# Binder replacements against a phage HTH_XRE domain protein

The target is an HTH_XRE domain containing protein from an uncultured Caudovirales phage.

Target sequence: MNTLWFRNQLKDKHLSQRGLAKLLDVDSAAVSLMLRGRRRMTMSEAHRISNILALPVTEIMREAGIEVTDDVRRVPVAAFCDAHSTVQSLAKGTHDTVIGPPDVPADAYAVQVRASGSPQDGWLLYVSAAQQPPAERIDTLCVCALSDGGLVLAYVRRGYRRGAFNLIMLTDGRMQQDCSVTWASPVLWIKP

Starting minibinder sequence: MRKERKDFGASITEHPDGTFTIKIFSGKRATLSVKMEVDSWEEAEEMARILLKEMEERERRRR

Backbone model:
């Protein structure tokens, strides 16, 4: 039983333990014992608490100490980003996985920043596999495909020439001017 | 809704120690497993319905 987690959830909903007991139609003592780990949470209680807190029932069960094995969203680490913001693919068939956010697309991949001496070193970037026109990704962080075949992690800006893009590199902040960018895939999430 | 459940199935296993395992499947793979003490088979069936609903809601959010 994660007592602190439940107390924080009740606080966020402006709900007392007595208020919860009323919503569950049980004695206040029953709620107090349950949240202290002295009484087991029933399935009906877990479901009703899930509705009251607007959280998944599996999250309520896990925090209550119920044995839950869940197929969490796992995202392959398919590439790394070096200190020059160059994206380099990792060997296929040996990609480690990391836990991704619940709403990450099924085809997303992760890029690990390996830039010793940079503040972003060790970051995980969760990247959409969608390859979009760079003009639709202005002011966003993307994996950008350069016309020479190189991949970089950069913020996309309009270039000084028509059809070109200025790229602000993630790891060192340098701007490459008037790049020819074939496509951009947006970074959806960053885990520092 | 019974038509929406064709993508997910459930199984219930009662253990000698009085605990039950409820598994939710998507095709051949178990995507969720919960093991807990329940008072009756009926309670285990109710949990299976609750977990199926949660799995369907997860799929709705992915789309």
């Amino acid at each position: 039983m994660n007592t602190l987690w439940f107390r924080n959830q009740l606080k966020d909903k402006h709900l007392s333990q007595r208020g919860l007991a009323k919503l569950l139609d049980v004695d206040s003592a029953a709620v107090s014992l349950m949240l202290r780990g002295r009484r087991r949470m029933t399935m009906s209680e877990a479901h009703r608490i899930s509705n009251i807190l607007a959280l998944p029932v599996t999250e309520i069960m896990r925090e209550a100490g119920i044995e839950v094995t869940d197929d969490v969203r796992r995202v392959p680490v398919a590439a790394f980003c070096d200190a020059h913001s160059t994206v380099q693919s990792l060997a296929k068939g040996t990609h480690d996985t990391v836990i991704g956010p619940p709403d990450v697309p099924a085809d997303a991949y992760a890029v690990q920043v390996r830039a010793s001496g940079s503040p972003q070193d060790g970051w995980l970037l969760y990247v959409s596999a969608a390859q979009q026109p760079p003009a639709e990704r202005i002011d966003t962080l993307c994996v950008c495909a350069l016309s020479d075949g190189g991949l970089v992690l950069a913020y996309v800006r309009r270039g000084y020439r028509r059809g070109a893009f200025n790229l602000i590199m993630l790891t060192d902040g340098r701007m490459q001017q008037d790049c020819s960018v074939t496509w951009a895939s947006p970074v959806l999430w960053i885990k520092p | 809704m019974r038509k929406e459940r064709k993508d997910f199935g459930a199984s219930i296993t009662e253990h000698p120690d009085g605990t039950f395992t409820i598994k939710i499947f998507s095709g051949k793979r178990a995507t969720l497993s919960v093991k807990m003490e329940v008072d009756s088979w009926e309670e285990a069936e109710e949990m299976a319905r609750i977990l199926l609903k949660e799995m369907e809601e997860r799929e709705r959010r992915r789309r």

All structures and binding effects described here are computed, not measured.

## A to Q at position 44, L to K at position 51

In the binder's helix, A44 has no steady target contact, and L51 grazes target V57, T58 and M61. Are these replacements likely to reinforce the interaction?

No, they likely undermine it severely, and the starting design remains the current lead. No reliable pose emerges, perhaps because lysine brings charge to a largely nonpolar patch, though either replacement could be responsible.

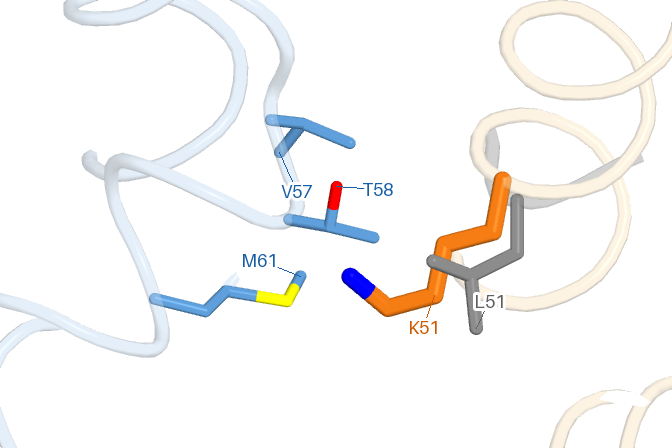
L to K at binder position 51 beside target V57, T58 and M61, with the old side chain gray, the new one orange and target residues blue. Only one of the repeated predictions is pictured each time, with dashes for its possible hydrogen bonds; some don't hold up in repeat predictions, and the text doesn't count them.

## I to K at position 50, L to R at position 51, E to R at position 54

Near L51, binder I50 rests against target H47 and V57, while binder E54 contacts target P56 and hydrogen-bonds to V57 and T58. Is this trio predicted to weaken or strengthen the grip?

It weakens the predicted grip greatly, leaving the pose uncertain. Three positive side chains probably disrupt both packing and hydrogen bonding.

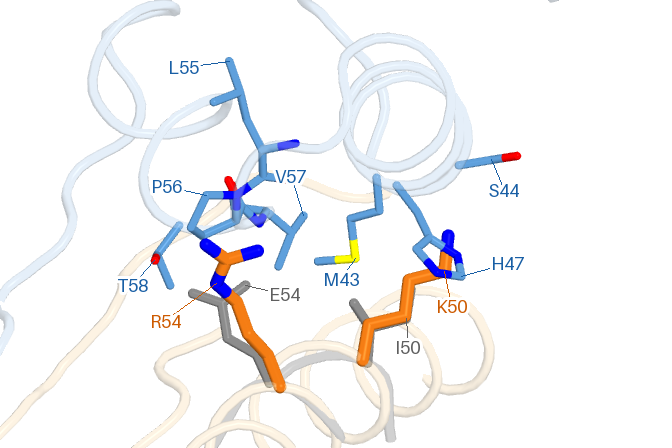
E to R at binder position 54 and I to K at 50, near target H47, V57 and T58.

## R to H at position 29, L to M at position 32, A to M at position 44

On the binder's third strand, R29 forms a salt bridge with target D71, and L32 lies against target T58 and D70. Binder A44 makes no lasting contact. Is this variant a predicted improvement?

No, it is a large step backward, with no dependable pose. Losing the salt bridge or leucine's branched shape may matter, but the effects cannot be separated.

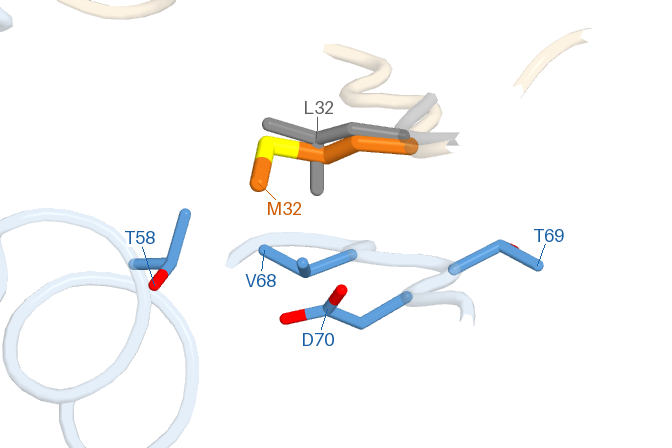
L to M at binder position 32, near target T58 and D70.

## E to P at position 4

Binder E4 sits in a loop without steady target contact. If it became proline, would predicted binding suffer?

No, it would hold steady, and the current lead stays. The pose shifts, but proline makes no lasting contact either, which may explain the tolerance.

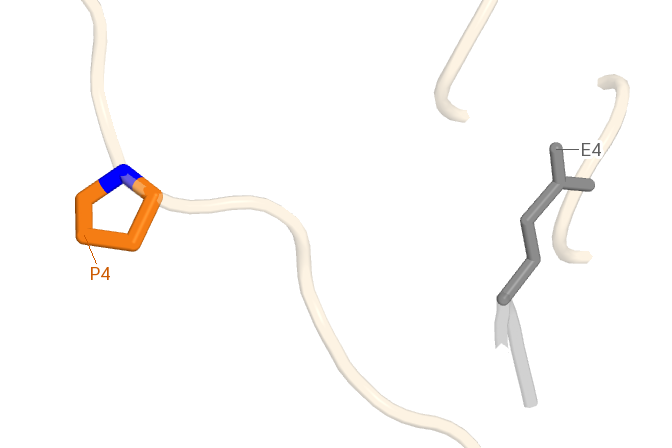
E to P at binder position 4, with no target residue nearby.

## E to K at position 54

Binder E54 hydrogen-bonds to the backbone of target V57 and T58, and to the T58 side chain. How does lysine fare here in the prediction?

It fares far worse, and no convincing pose forms. Glutamate probably accepts hydrogen bonds from exposed backbone NH groups where a target helix begins, which lysine's side chain cannot do.

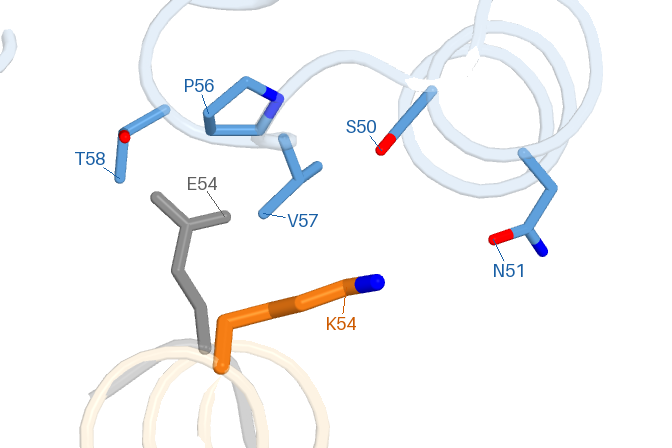
E to K at binder position 54, near target P56, V57 and T58.

## K to P at position 6, K to R at position 35

Binder loop residue K6 has no regular target contact, while strand residue K35 touches target E67 and pairs backbones with it. Is this pair likely to reinforce the interaction?

No, it likely leaves it as is, and neither replacement is kept. Proline gains no contact, and arginine preserves those with target E67, plausibly because it is also long and positive.

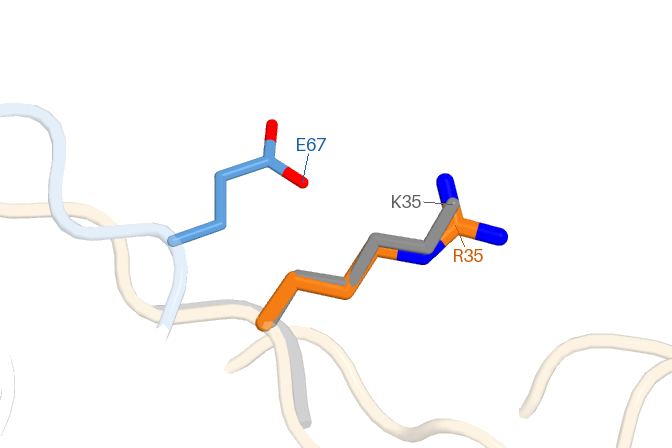
K to R at binder position 35, beside target E67.

## K to A at position 35

Binder K35 lies against target E67. Does alanine weaken or strengthen the modelled grip?

It weakens it. The backbone bond and packing both survive, so the contacts offer no explanation, though losing a positive charge near glutamate may contribute.

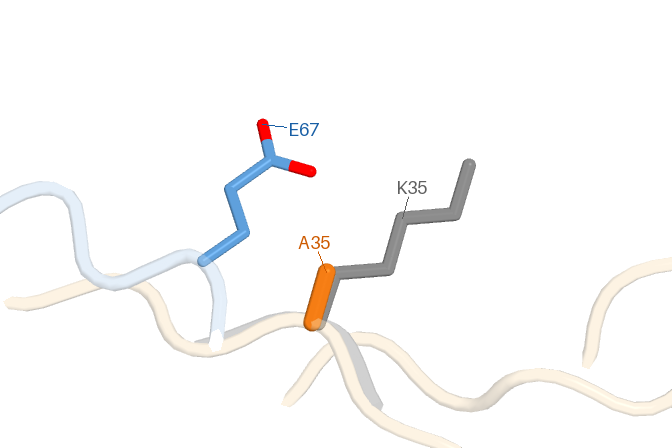
K to A at binder position 35, beside target E67.

## I to Q at position 22

Binder I22, on the second strand, has no consistent target contact. Is glutamine predicted to improve on the current lead?

No, it is a major setback, without a trustworthy pose. Target contacts do not explain this, but isoleucine may support the binder's hydrophobic core.

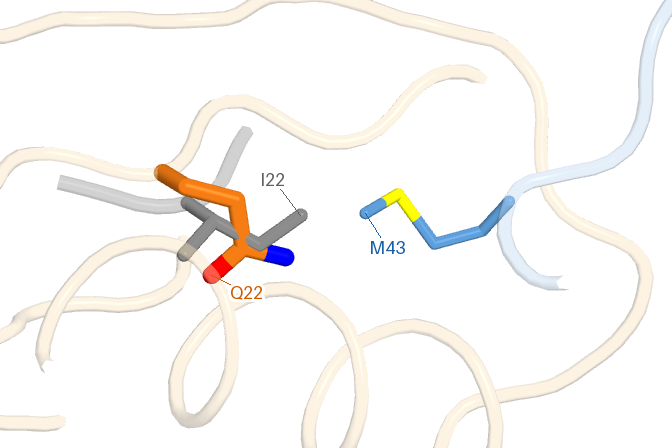
I to Q at binder position 22, near target M43.

## L to A at position 32, E to L at position 54

Binder L32 contacts target T58 and D70, and binder E54 hydrogen-bonds to target V57 and T58. Would predicted binding suffer from these replacements?

Yes, badly, and the pose becomes uncertain. Alanine offers less packing surface and leucine's side chain cannot hydrogen-bond, so either could be at fault.

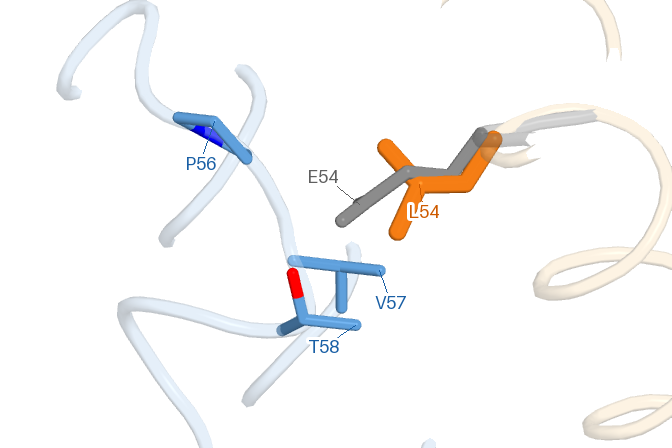
E to L at binder position 54, near target P56, V57 and T58.

## L to F at position 32, I to M at position 50, L to F at position 51

Binder L32, I50 and L51 all touch target V57 or T58, L51 only lightly. How does this variant fare in the model?

It fares much worse, with no reliable pose. All three positions stay hydrophobic, so shape seems to matter, with the rings perhaps crowding the interface.

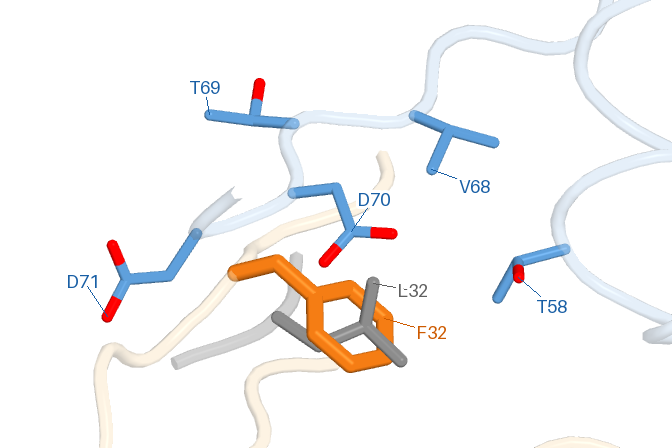
L to F at binder position 32, near target T58, V68 and D70.

## S to R at position 26, T to V at position 31, R to Q at position 63

Binder T31 pairs backbones with target D71, while binder S26 and R63 lack steady target contacts. Are these replacements likely to reinforce the interaction?

Yes, they likely do, and all three enter the current lead. Their contacts are unchanged, leaving the gain unexplained. Valine favors strands and may steady the pairing, but is not tested alone.

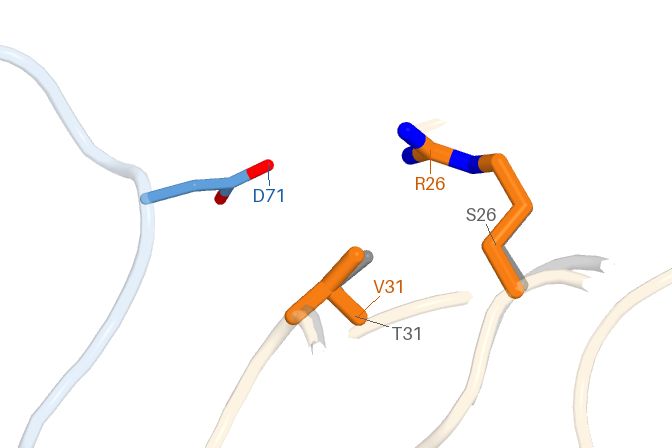
T to V at binder position 31 and S to R at 26, with target D71.

## V to A at position 38

Binder V38, in a loop, just brushes target R40. Does alanine weaken or strengthen the predicted grip?

It strengthens it, and this variant becomes the current lead. Binder A38 nestles against target M43. Binder E43 now touches that methionine, as binder E46 lets go, and hydrogen-bonds to the backbone of target M43 and S44. The smaller side chain probably allows a closer approach.

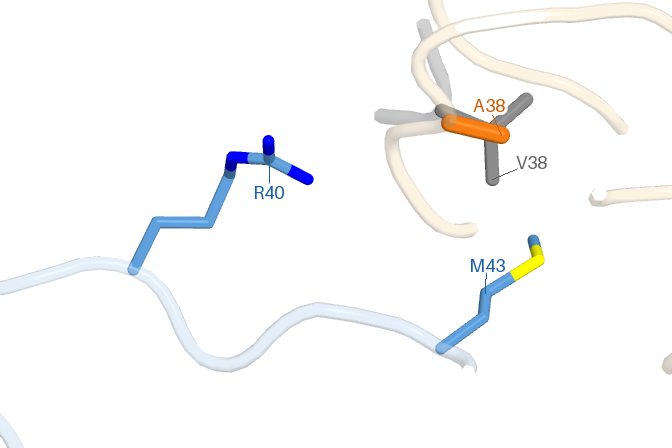
V to A at binder position 38, near target R40 and M43.

## E to W at position 43, I to T at position 50, R to F at position 58

In the binder's helix, E43 bonds to target M43 and S44, I50 contacts target H47 and V57, and R58 forms salt bridges with target D70 and D71. Is this variant a predicted improvement?

No, it is a step backward. The pose shifts, tryptophan leans on target S44 and H47, and threonine adds a hydrogen bond to H47. These gains apparently cannot offset losing the glutamate's hydrogen bonds and the arginine's salt bridges.

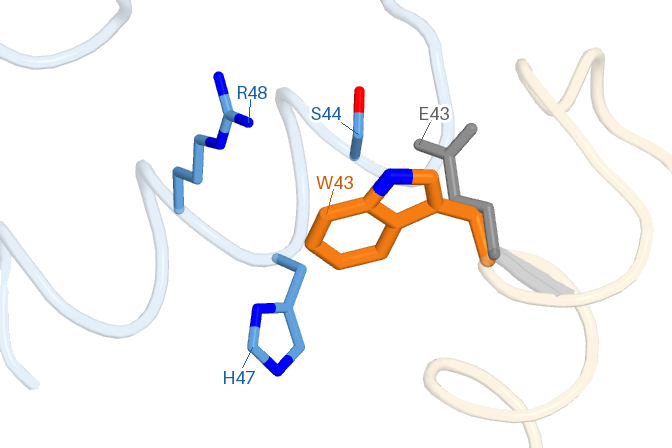
E to W at binder position 43, near target S44, H47 and R48.

## A to H at position 38, E to D at position 43, L to I at position 51

Binder A38 and E43 both engage target M43, while binder L51 skims target V57 and T58. Would predicted binding suffer from these replacements?

Yes, greatly. Isoleucine meets target T58, but histidine only grazes target R40, aspartate loses the backbone bonds, and binder R58 loses its bridge to target D70. Histidine may be too bulky, or aspartate too short.

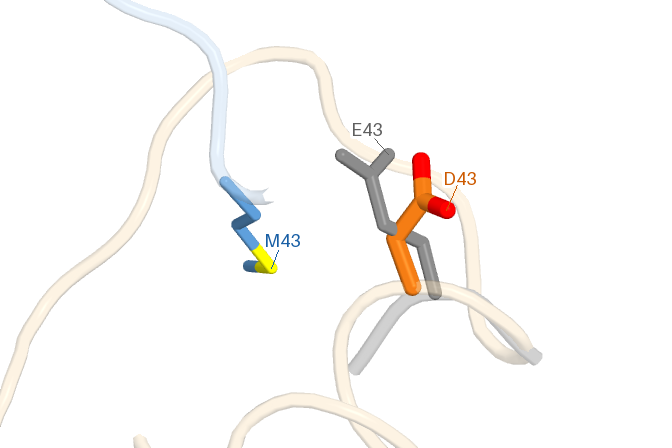
E to D at binder position 43, near target M43.

## A to W at position 38

Binder A38 sits against target M43. How does tryptophan fare in the prediction?

It fares far worse. It still touches target M43, but binder E43 loses both backbone hydrogen bonds, suggesting that bulk here holds the glutamate away from its partners.

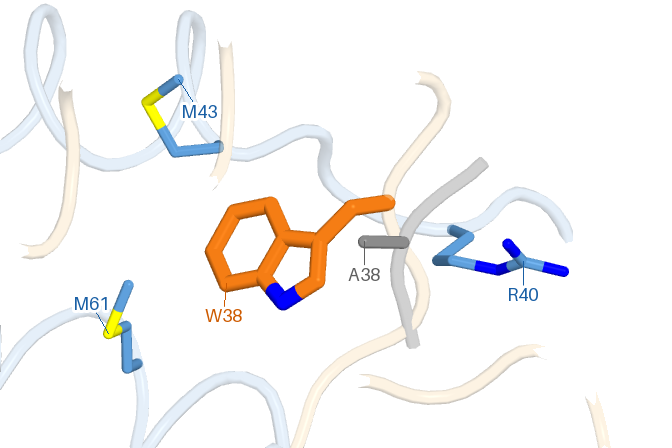
A to W at binder position 38, near target R40, M43 and M61.

## R to H at position 29, A to T at position 38, M to A at position 47

Binder R29 has no steady target contact in the current lead, A38 touches target M43, and binder M47 spans target M43, V57 and M61. Is this trio likely to reinforce the interaction?

No, it likely undermines it. Histidine gains nothing, threonine merely brushes target R40, and alanine reaches only target M43. Despite new contacts elsewhere, binder E43 and E54 lose backbone hydrogen bonds. Thinner packing at 47 or extra bulk at 38 could be responsible.

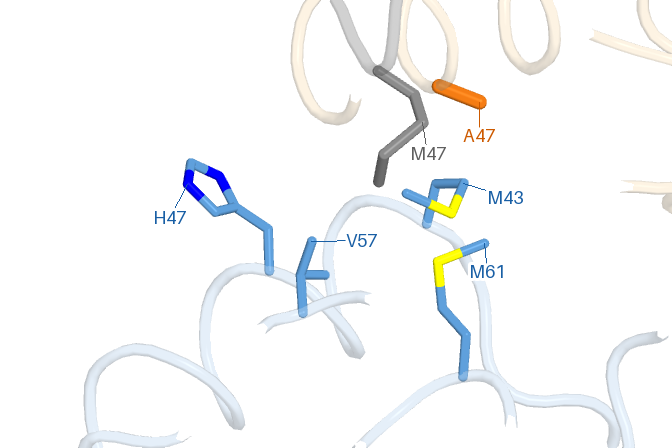
M to A at binder position 47, near target M43, V57 and M61.

## K to A at position 53

Binder K53 is in the helix, without lasting target contact. Does alanine weaken or strengthen the computed grip?

Neither, the grip is essentially unchanged, and the current lead stays. Alanine also makes no steady contact and probably suits the helix well enough.

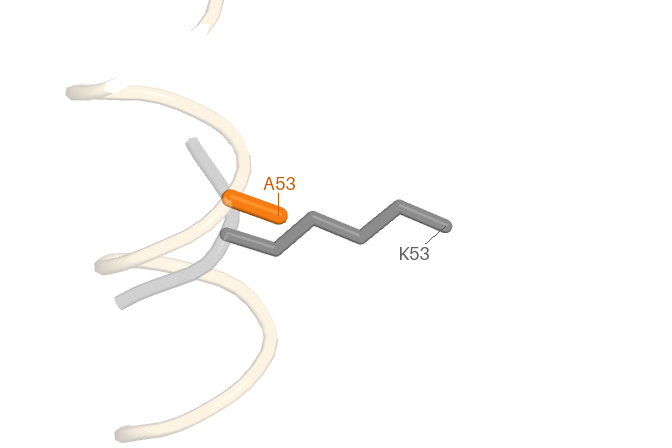
K to A at binder position 53, with no target residue nearby.

## K to R at position 35, E to W at position 37

On the binder's third strand, K35 pairs backbones with target E67, and E37 forms a salt bridge with target R40. Is this variant predicted to improve on the current lead?

Yes, and both replacements are kept. Tryptophan lies against target R40 and forms a backbone hydrogen bond with target M43, while arginine only grazes target I66 and E67. Binder V34 loses its packing, and binder D39 its bridge to target R40. An aromatic ring against arginine may compensate, though this round does not isolate it.

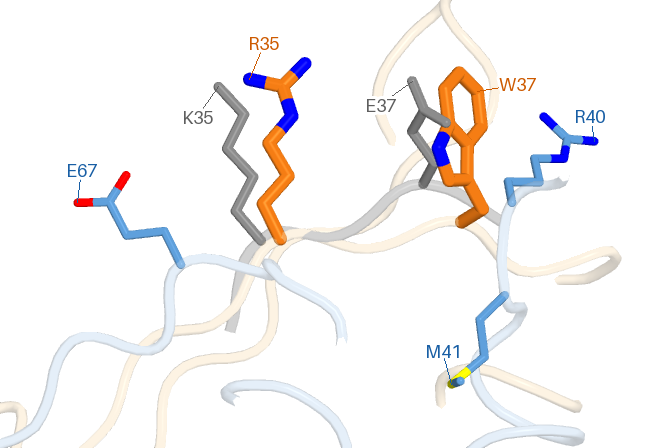
E to W at binder position 37 and K to R at 35, near target R40, M41 and E67.

## What does this target want from a binder?

The best design combines binder R26, V31, R35, W37, A38 and Q63, and is predicted to bind far better than the start.

Final sequence: MRKERKDFGASITEHPDGTFTIKIFRGKRAVLSVRMWADSWEEAEEMARILLKEMEERERRRQ

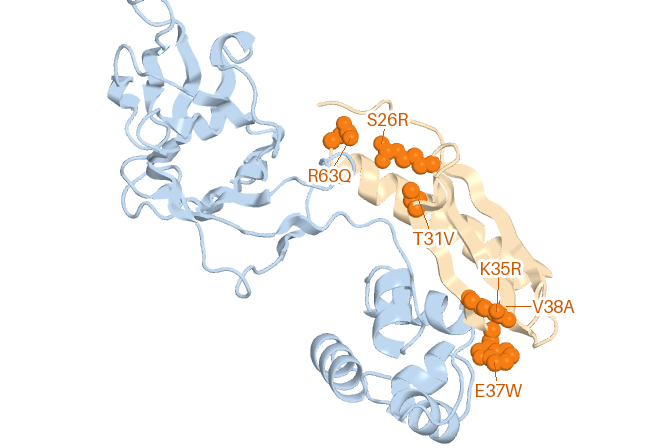
The final complex, with the target pale blue, the binder pale orange and side chains that differ from the start as orange spheres.

The predictions favor glutamates at binder positions 43 and 54, hydrogen-bonding to the target backbone at M43 and S44 and at V57 and T58. Between these anchors, they favor hydrophobic binder residues: I22, M36 and M47 around target M43, I50 against target H47 and V57, and L32 against target T58. Position 38 does best with a small alanine.

The favored binder strand pairs through V31 and S33 with target D71 and T69. It carries a long positive side chain at 35 and an aromatic one at 37, beside target R40. Binder R29 and R58 supply positive partners for target D71 and D70.

The predictions argue against lysine at binder position 54, glutamine at 22, alanine at 35 and bulk at 38. Less certainly, since they are tested only in combination, they disfavor positive charges at 50 and 51, rings at 32 and 51, and losing the glutamate at 43.